Engineer: The target is the probable DNA-directed RNA polymerase subunit delta of Mycoplasma pneumoniae.

Target sequence: MQVEYLDLISQAKEIAETQFKAEPFSFDAIWKEVVKHFKISKQDEPNLISRFYQDFLEDPNFVYLGERNWKLRDFMKFDEWNKISQAMFVTKEIFEEGYEDLSNKKKENEEEVNDFIMGNDGDDNSTGDEIVQGLINDFRDDNQ

Starting minibinder sequence: SYTLRDAVSDVRTIAVLSIYDGDSEDTTTDKFADLIYDLLDRGFSKKEITYVASIFRFTMRALN

Predicted structure:
Amino acid sequence: MQVEYLDLISQAKEIAETQFKAEPFSFDAIWKEVVKHFKISKQDEPNLISRFYQDFLEDPNFVYLGERNWKLRDFMKFDEWNKISQAMFVTKEIFEEGYEDLSNKKKENEEEVNDFIMGNDGDDNSTGDEIVQGLINDFRDDNQ
Amino acid sequence: SYTLRDAVSDVRTIAVLSIYDGDSEDTTTDKFADLIYDLLDRGFSKKEITYVASIFRFTMRALN
């Protein structure tokens, strides 16, 4: 059986429709059911779980509810959808704002050739360490 | 060449595998730091790196 042809997401939808239904589920729970269905070997799991997660995120049928819980779109009620749409709107705005800023940043970088002295001064780059430490602190704050 | 889209795919992979492997918080933090240093070395901007880092943080919150 060629592993790259497994339709993991279609099976995940079938599992969610027939087993979880209106009950929220974790990513781990649905992954374990997918592994069970296709009898995926432990050797193959690391490569497949990464592809599955990326496809899972991109599938509009799987909705993140917060607190590690997911649900199929088809089992959501209007009031649930309204609450989740408000939370998703905030998340979407953050991603779009960040992506838009990156586009503007590329344009600004092309225009800032005259300020290029920064490139040579960056070799000692305690600024790089400060960026890393700031992002690490943000990540640790999420865990509190 | 290595694009922002590649970085997003890589960070999702690193996060998912850290969870799958049952990494300690210290191990996961080291992988996160290594990712950020790699992006710095590749010449990504602070905004690009912050965006990629936010995807790592989302994955850890949503799956772990």
């Amino acid at each position: 059986m060629q592993v790259e042809y497994l339709d993991l997401i279609s099976q995940a939808k079938e599992i969610a429709e027939t087993q979880f239904k209106a009950e929220p589920f974790s990513f781990d729970a649905i992954w374990k059911e997918v592994v069970k269905h296709f009898k995926i070997s432990k050797q193959d799991e690391p490569n497949l779980i990464s592809r599955f997660y990326q496809d899972f995120l991109e599938d509009p049928n799987f909705v993140y509810l917060g607190e590690r819980n997911w649900k199929l779109r088809d089992f959501m009620k209007f009031d649930e959808w309204n609450k989740i749409s408000q939370a998703m709107f905030v998340t979407k705005e953050i991603f779009e704002e960040g992506y838009e800023d990156l586009s503007n940043k590329k344009k600004e970088n092309e225009e800032e050739v005259n300020d290029f002295i920064m490139g040579n001064d960056g070799d000692d780059n305690s600024t790089g360490d400060e960026i890393v430490q700031g992002l690490i602190n943000d990540f640790r704050d999420d865990n509190q | 060449s290595y694009t922002l889209r590649d970085a997003v795919s890589d960070v999702r992979t690193i996060a998912v595998l850290s969870i799958y492997d049952g990494d300690s918080e210290d191990t996961t933090t080291d992988k996160f730091a290594d990712l950020i240093y790699d992006l710095l070395d590749r010449g990504f901007s602070k905004k690009e790196i912050t965006y990629v880092a936010s995807i790592f943080r989302f994955t850890m919150r949503a799956l772990n």

Analyst: Every structure and binding outcome here comes from prediction, not measurement.

Engineer: How does the first round, F32L, I36L and R61E in the binder, look for binding?

Analyst: Poor; predicted binding deteriorates sharply. Originally, binder Phe32 and Ile36 cover the target's Val132, Leu135, Ile136 and Phe139, while binder Arg61 pairs with target Asp142. Glutamate might repel that aspartate, but the variant cannot be placed reliably, and no single swap can be blamed. The starting design remains our template, the best so far.

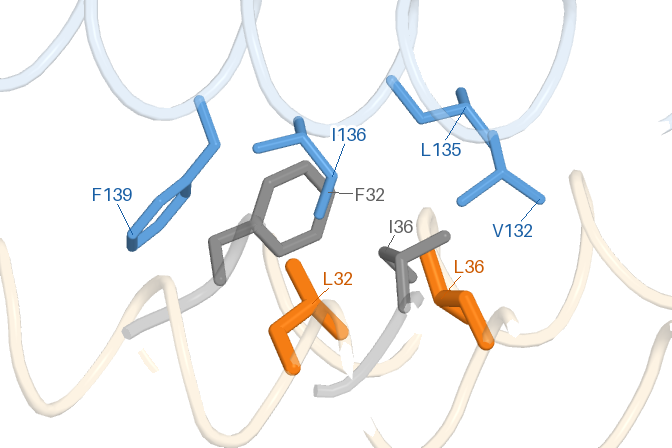
I36L and F32L beside target Val132, Leu135, Ile136 and Phe139, with old side chains gray, new ones orange and target residues blue. Each close-up shows one of several predicted models, with close polar atoms joined by dashes; a bond that most other predictions lack is treated as absent in the text.

Engineer: Would Y37L hurt the binder's grip on the target?

Analyst: Yes, it is predicted to weaken binding. The binder's tyrosine hydrogen-bonds to target Asp129 and rests against Val132. Leucine keeps only the packing, which suggests that the hydroxyl matters.

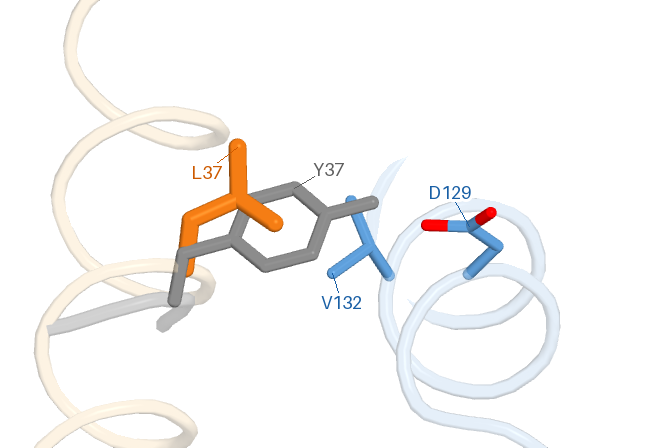
Y37L with target Asp129 and Val132.

Engineer: In which direction do L17V, Y37L and R61Y push binding?

Analyst: Steeply downward, in the prediction. In the template, binder Leu17 touches target Pro46, and binder Tyr37 and Arg61 engage target Asp129 and Asp142. No dependable pose emerges for the variant. Y37L alone costs less, so one or both of the other swaps probably add harm.

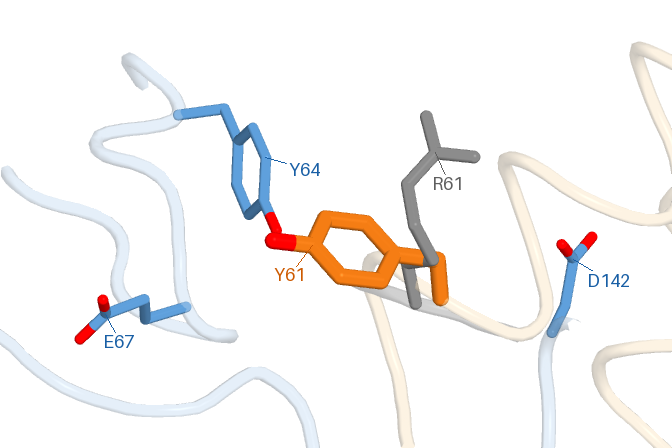
R61Y with target Tyr64, Glu67 and Asp142.

Engineer: Assuming the K47R variant were built, would it beat the template?

Analyst: Probably not; it is expected to fall short. The lysine only grazes target Asp101 and Lys105, whereas arginine meets target Tyr99 through packing and a backbone hydrogen bond. However, binder Phe32 and Ala33 lose target Phe139 and Ile136, respectively, which may outweigh that gain.

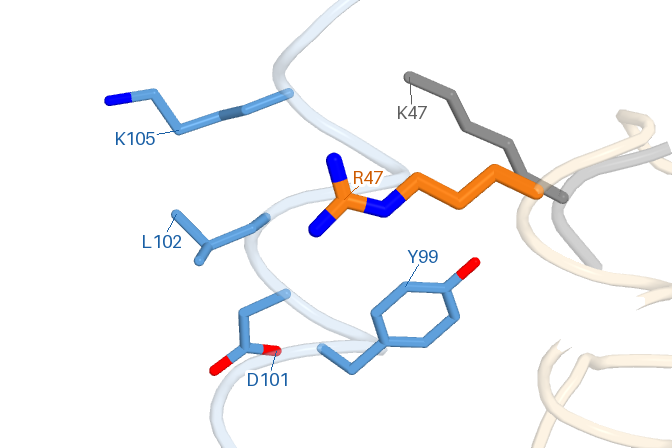
K47R with target Tyr99, Asp101, Leu102 and Lys105.

Engineer: What's the likely effect of I19W?

Analyst: Likely a gain in predicted binding, making this the new template. The isoleucine, in the binder's first helix, has no consistent partner. Tryptophan reaches target Phe27 and Asp28, so its broad ring plausibly covers surface that the smaller side chain leaves open.

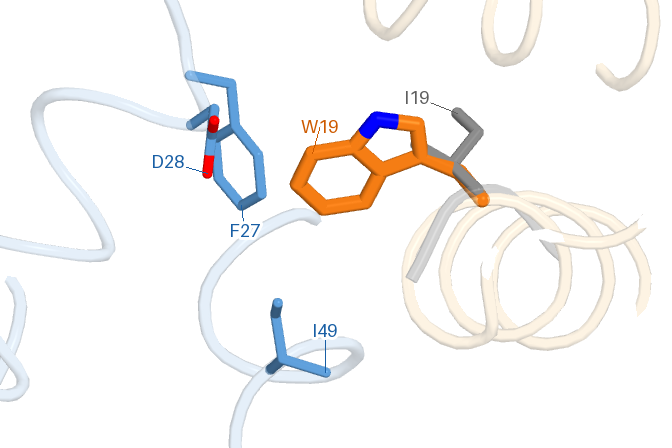
I19W with target Phe27, Asp28 and Ile49.

Engineer: How does S45K look for binding?

Analyst: Unremarkable, with predicted binding about the same, so the template stays. The binder's loop serine makes no lasting contact, while lysine lies against target Ile117 and Asp121. Losses elsewhere, including a hydrogen bond from binder Ser9 to target Gln54, may offset the addition.

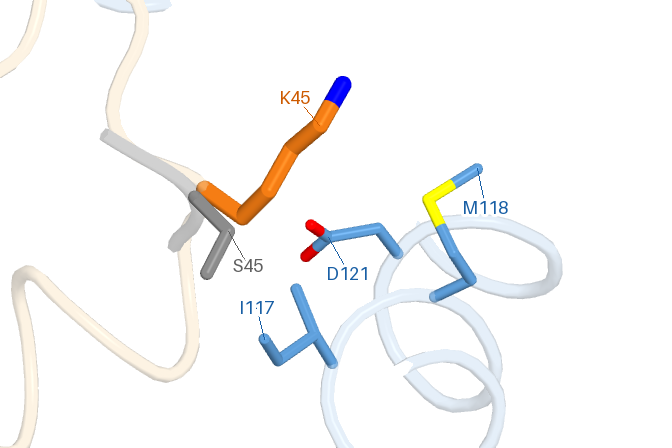
S45K with target Ile117, Met118 and Asp121.

Engineer: Would S9L, L40N and R57N together hurt the grip?

Analyst: No, modelled binding holds steady. Binder Leu9 keeps the backbone hydrogen bond to target Gln54 and replaces serine's other bond with packing. Binder Asn40 touches target Gly128 as leucine does. Binder Asn57 gives up arginine's salt bridge to target Asp142, but binder Arg5 gains bridges to target Glu58 and Glu97, perhaps compensating. None of these swaps is kept.

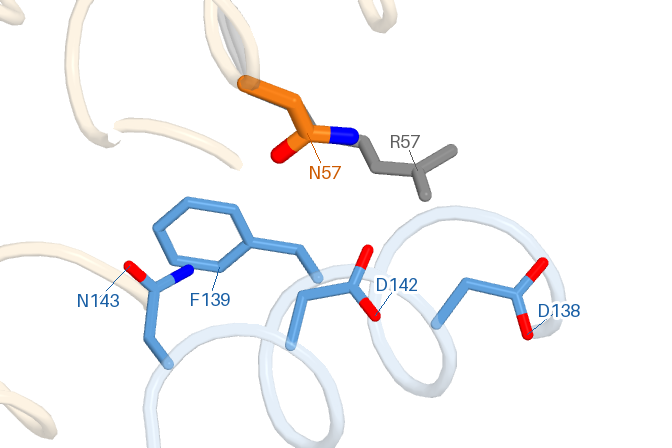
R57N with target Asp138, Phe139, Asp142 and Asn143.

Engineer: In which direction does a round of E48W, Y51L and T59I push binding?

Analyst: Far downward, by prediction. The template's Glu48 and Tyr51 both touch target Leu102, its Tyr51 also hydrogen-bonds to the backbone of target Phe95, and its Thr59 meets target Tyr53. Leucine's side chain cannot make that bond, and tryptophan adds considerable bulk, but without a trustworthy pose the cause stays unresolved.

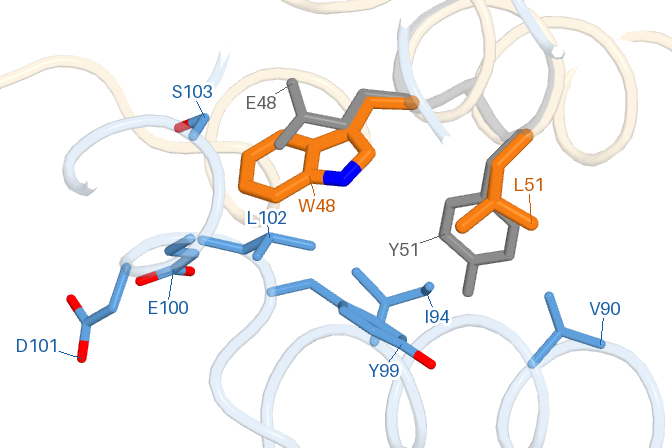
Y51L and E48W near target Ile94, Tyr99 and Leu102, with the old binder laid onto the new pose.

Engineer: If T28F were built, would it outdo the template?

Analyst: Probably not; its computed binding is weaker. Threonine and phenylalanine both sit against target Phe139, so the ring finds no new partner. Binder Thr29 loses target Ile136 and binder Val16 loses target Ile49, hinting that the bulk shifts the fit.

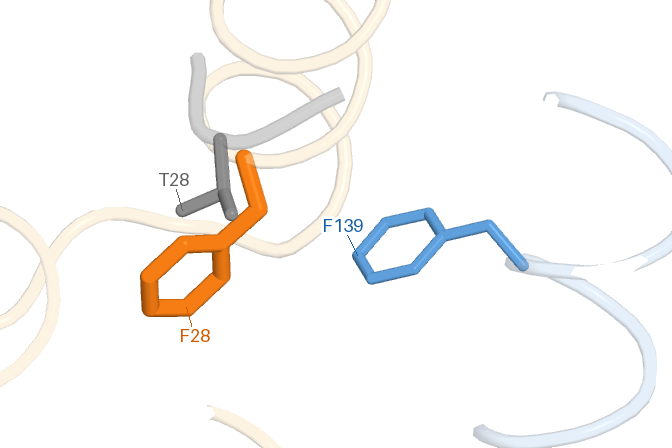
T28F with target Phe139.

Engineer: What's the likely effect of R12L, A33E and I55L?

Analyst: A predicted gain, and all three join I19W in the template. Binder Leu12 retains arginine's packing against target Gln54 and Leu57, without the charge. Binder Glu33 keeps alanine's contact with target Ile136 and adds a hydrogen bond to the amide of target Gln133. Binder Leu55, like isoleucine, touches target Phe95. Elsewhere, binder Phe58 picks up target Leu57 and Trp70. The credit belongs to the set.

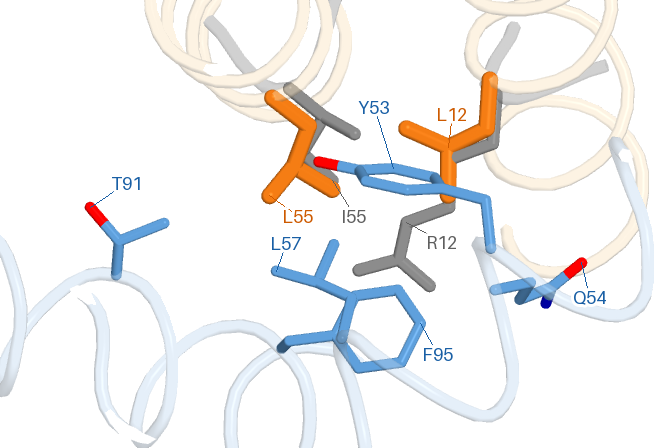
R12L and I55L with target Tyr53, Gln54, Leu57 and Phe95.

Engineer: How does R57K look for binding?

Analyst: Essentially unchanged in the prediction, so arginine stays. It forms salt bridges with target Asp138 and Asp142 and leans on Phe139, while lysine only hydrogen-bonds to the backbone of target Asp138. Those bridges appear dispensable.

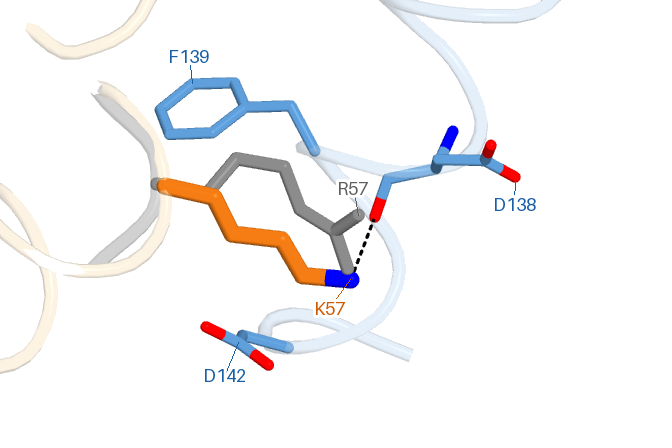
R57K with target Asp138, Phe139 and Asp142.

Engineer: Would I36L alone hurt the binder's grip?

Analyst: No, it is predicted to improve it slightly, and it enters the template. Isoleucine touches target Val132, while leucine also reaches Leu135. Branching farther from the backbone may suit this hydrophobic patch. The swap also appears in the unfavorable first round, so a combination can be a poor guide to its parts.

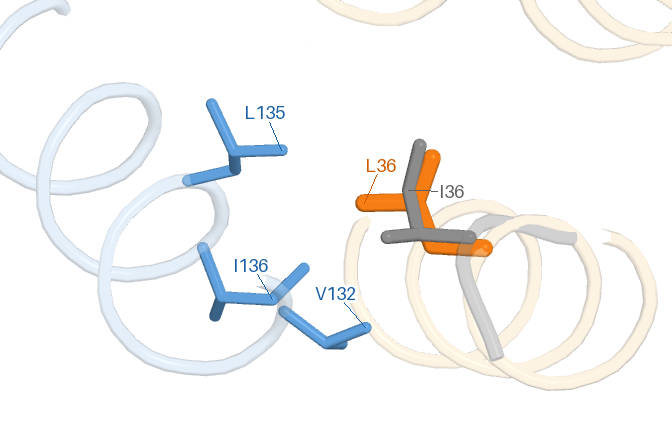
I36L with target Val132, Leu135 and Ile136.

Engineer: In which direction does K46L push binding?

Analyst: Nowhere; predicted binding stays put, as does the template. Both side chains lie against target Ile131, suggesting that this contact uses lysine's hydrocarbon stretch more than its charge.

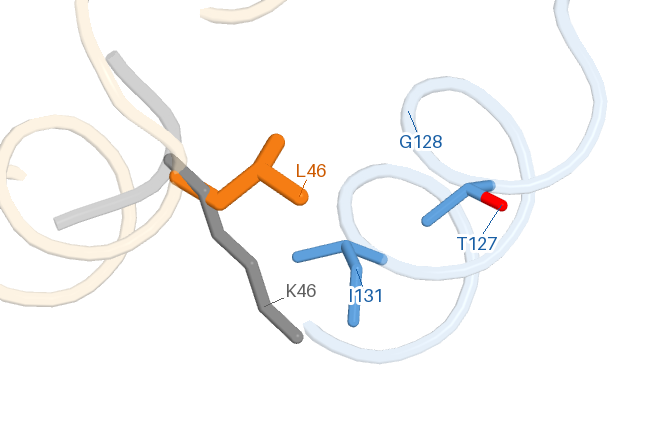
K46L with target Thr127, Gly128 and Ile131.

Engineer: Assuming L63M were built, would it beat the template?

Analyst: Probably not; they are expected to be even, so leucine stays. It touches target Phe27, and the more flexible methionine adds target Tyr53. Binder Leu4 and Arg5 meanwhile lose target Tyr99, possibly cancelling any benefit.

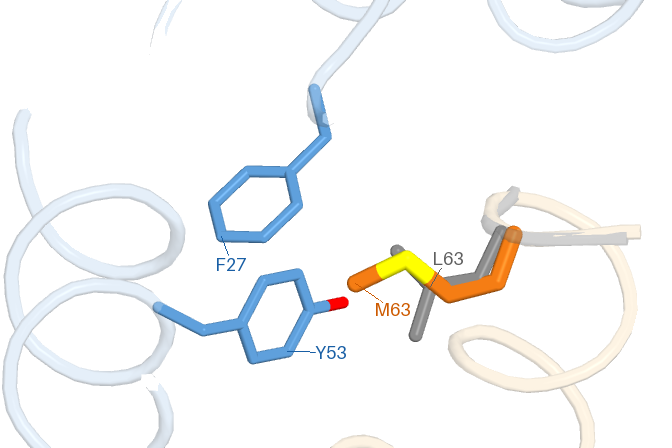
L63M with target Phe27 and Tyr53.

Engineer: What's the likely effect of T13D, T59A and R61K?

Analyst: Likely no real change in computed binding, and the swaps are not carried forward. Binder Asp13 preserves threonine's hydrogen bond to target Ser50. Binder Ala59 still touches target Tyr53, now bonding through the backbone. Binder Lys61 drops arginine's salt bridge to target Asp142, which seems nonessential in this combination.

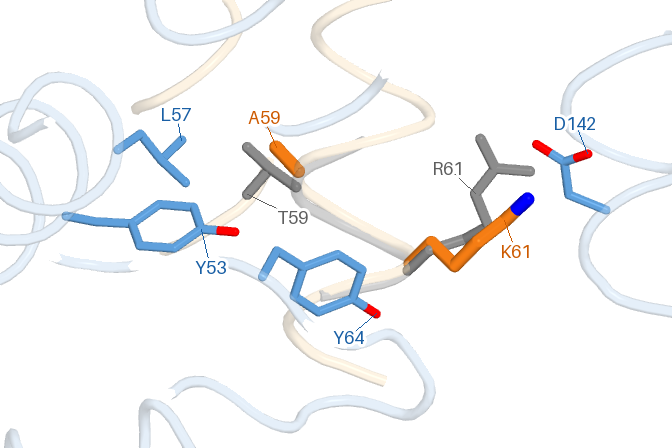
T59A and R61K with target Tyr53, Leu57, Tyr64 and Asp142.

Engineer: How does Y51F look for binding?

Analyst: Unremarkable, with modelled binding level, so tyrosine remains. Removing its hydroxyl removes a hydrogen bond to the backbone of target Ile94. The ring still meets target Ile94 and Tyr99, trading Gly98 and Leu102 for Ile117. Ring packing probably matters more than the bond.

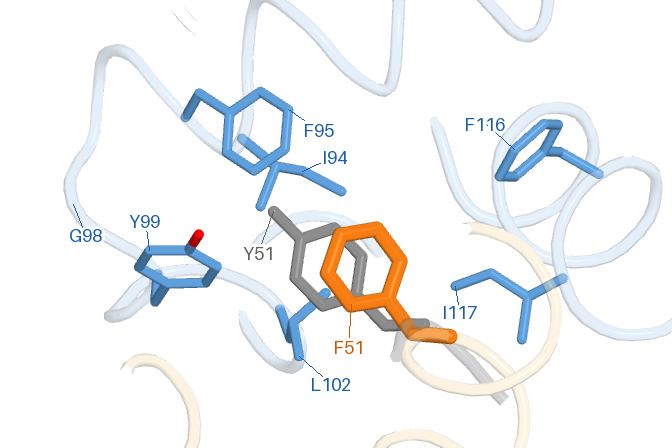
Y51F with target Ile94, Gly98, Tyr99, Leu102 and Ile117.

Engineer: Would L12N hurt the grip on the target?

Analyst: Yes, it is expected to weaken binding. Leucine lies against target Tyr53 and Gln54, while asparagine keeps only Tyr53, and binder Leu4 and Arg5 lose target Tyr99. A short polar amide probably lacks the hydrocarbon surface that leucine, or arginine's long stem, offers here.

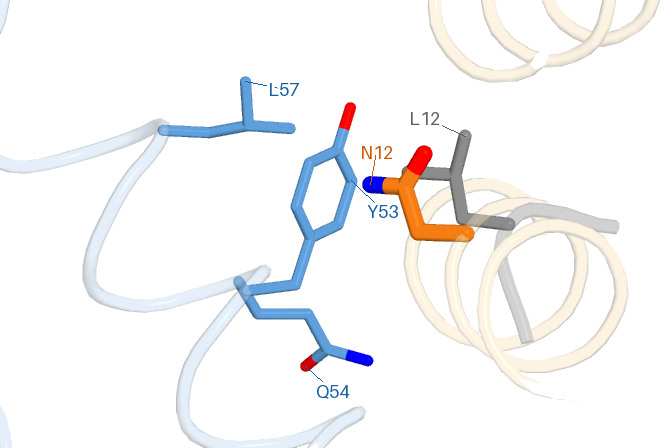
L12N with target Tyr53, Gln54 and Leu57.

Engineer: Which design ranks highest overall?

Analyst: The template carrying R12L, I19W, A33E, I36L and I55L, which is predicted to bind far better than the start, with a confidently modelled interface.

Its sequence: SYTLRDAVSDVLTIAVLSWYDGDSEDTTTDKFEDLLYDLLDRGFSKKEITYVASLFRFTMRALN

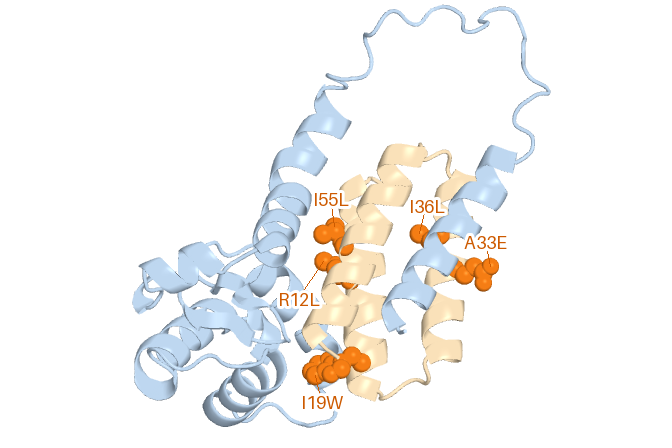
The whole final complex, with the target pale blue, the binder pale orange and side chains that differ from the start as orange spheres.

Engineer: What does this target want from a binder?

Analyst: The predictions favor hydrophobic packing across all three binder helices, supported by selected hydrogen bonds. On the first helix, that means tryptophan at 19 against target Phe27 and Asp28, and a side chain with hydrocarbon surface, such as leucine, at 12 against target Tyr53 and Gln54.

On the second, they favor tyrosine at 37, bonding to target Asp129, and slightly prefer leucine at 36 against target Val132 and Leu135. Binder Phe32 covers target Ile136 and Phe139, though its contribution is never isolated. Glutamate at 33, reaching target Gln133, belongs to a favorable set.

On the third, an aromatic ring at 51 and leucine at 55 meet the target helix around Ile94, while binder Phe58 contacts target Tyr64 and Trp70. Binder positions 45, 46, 57 and 63 tolerate the swaps tried.

The predictions disfavor asparagine at 12, phenylalanine at 28, leucine at 37 and arginine at 47. The steepest predicted losses come from combined swaps that each include replacing an interface aromatic, at 32, 37 or 51, with leucine, although the accompanying swaps may share the blame.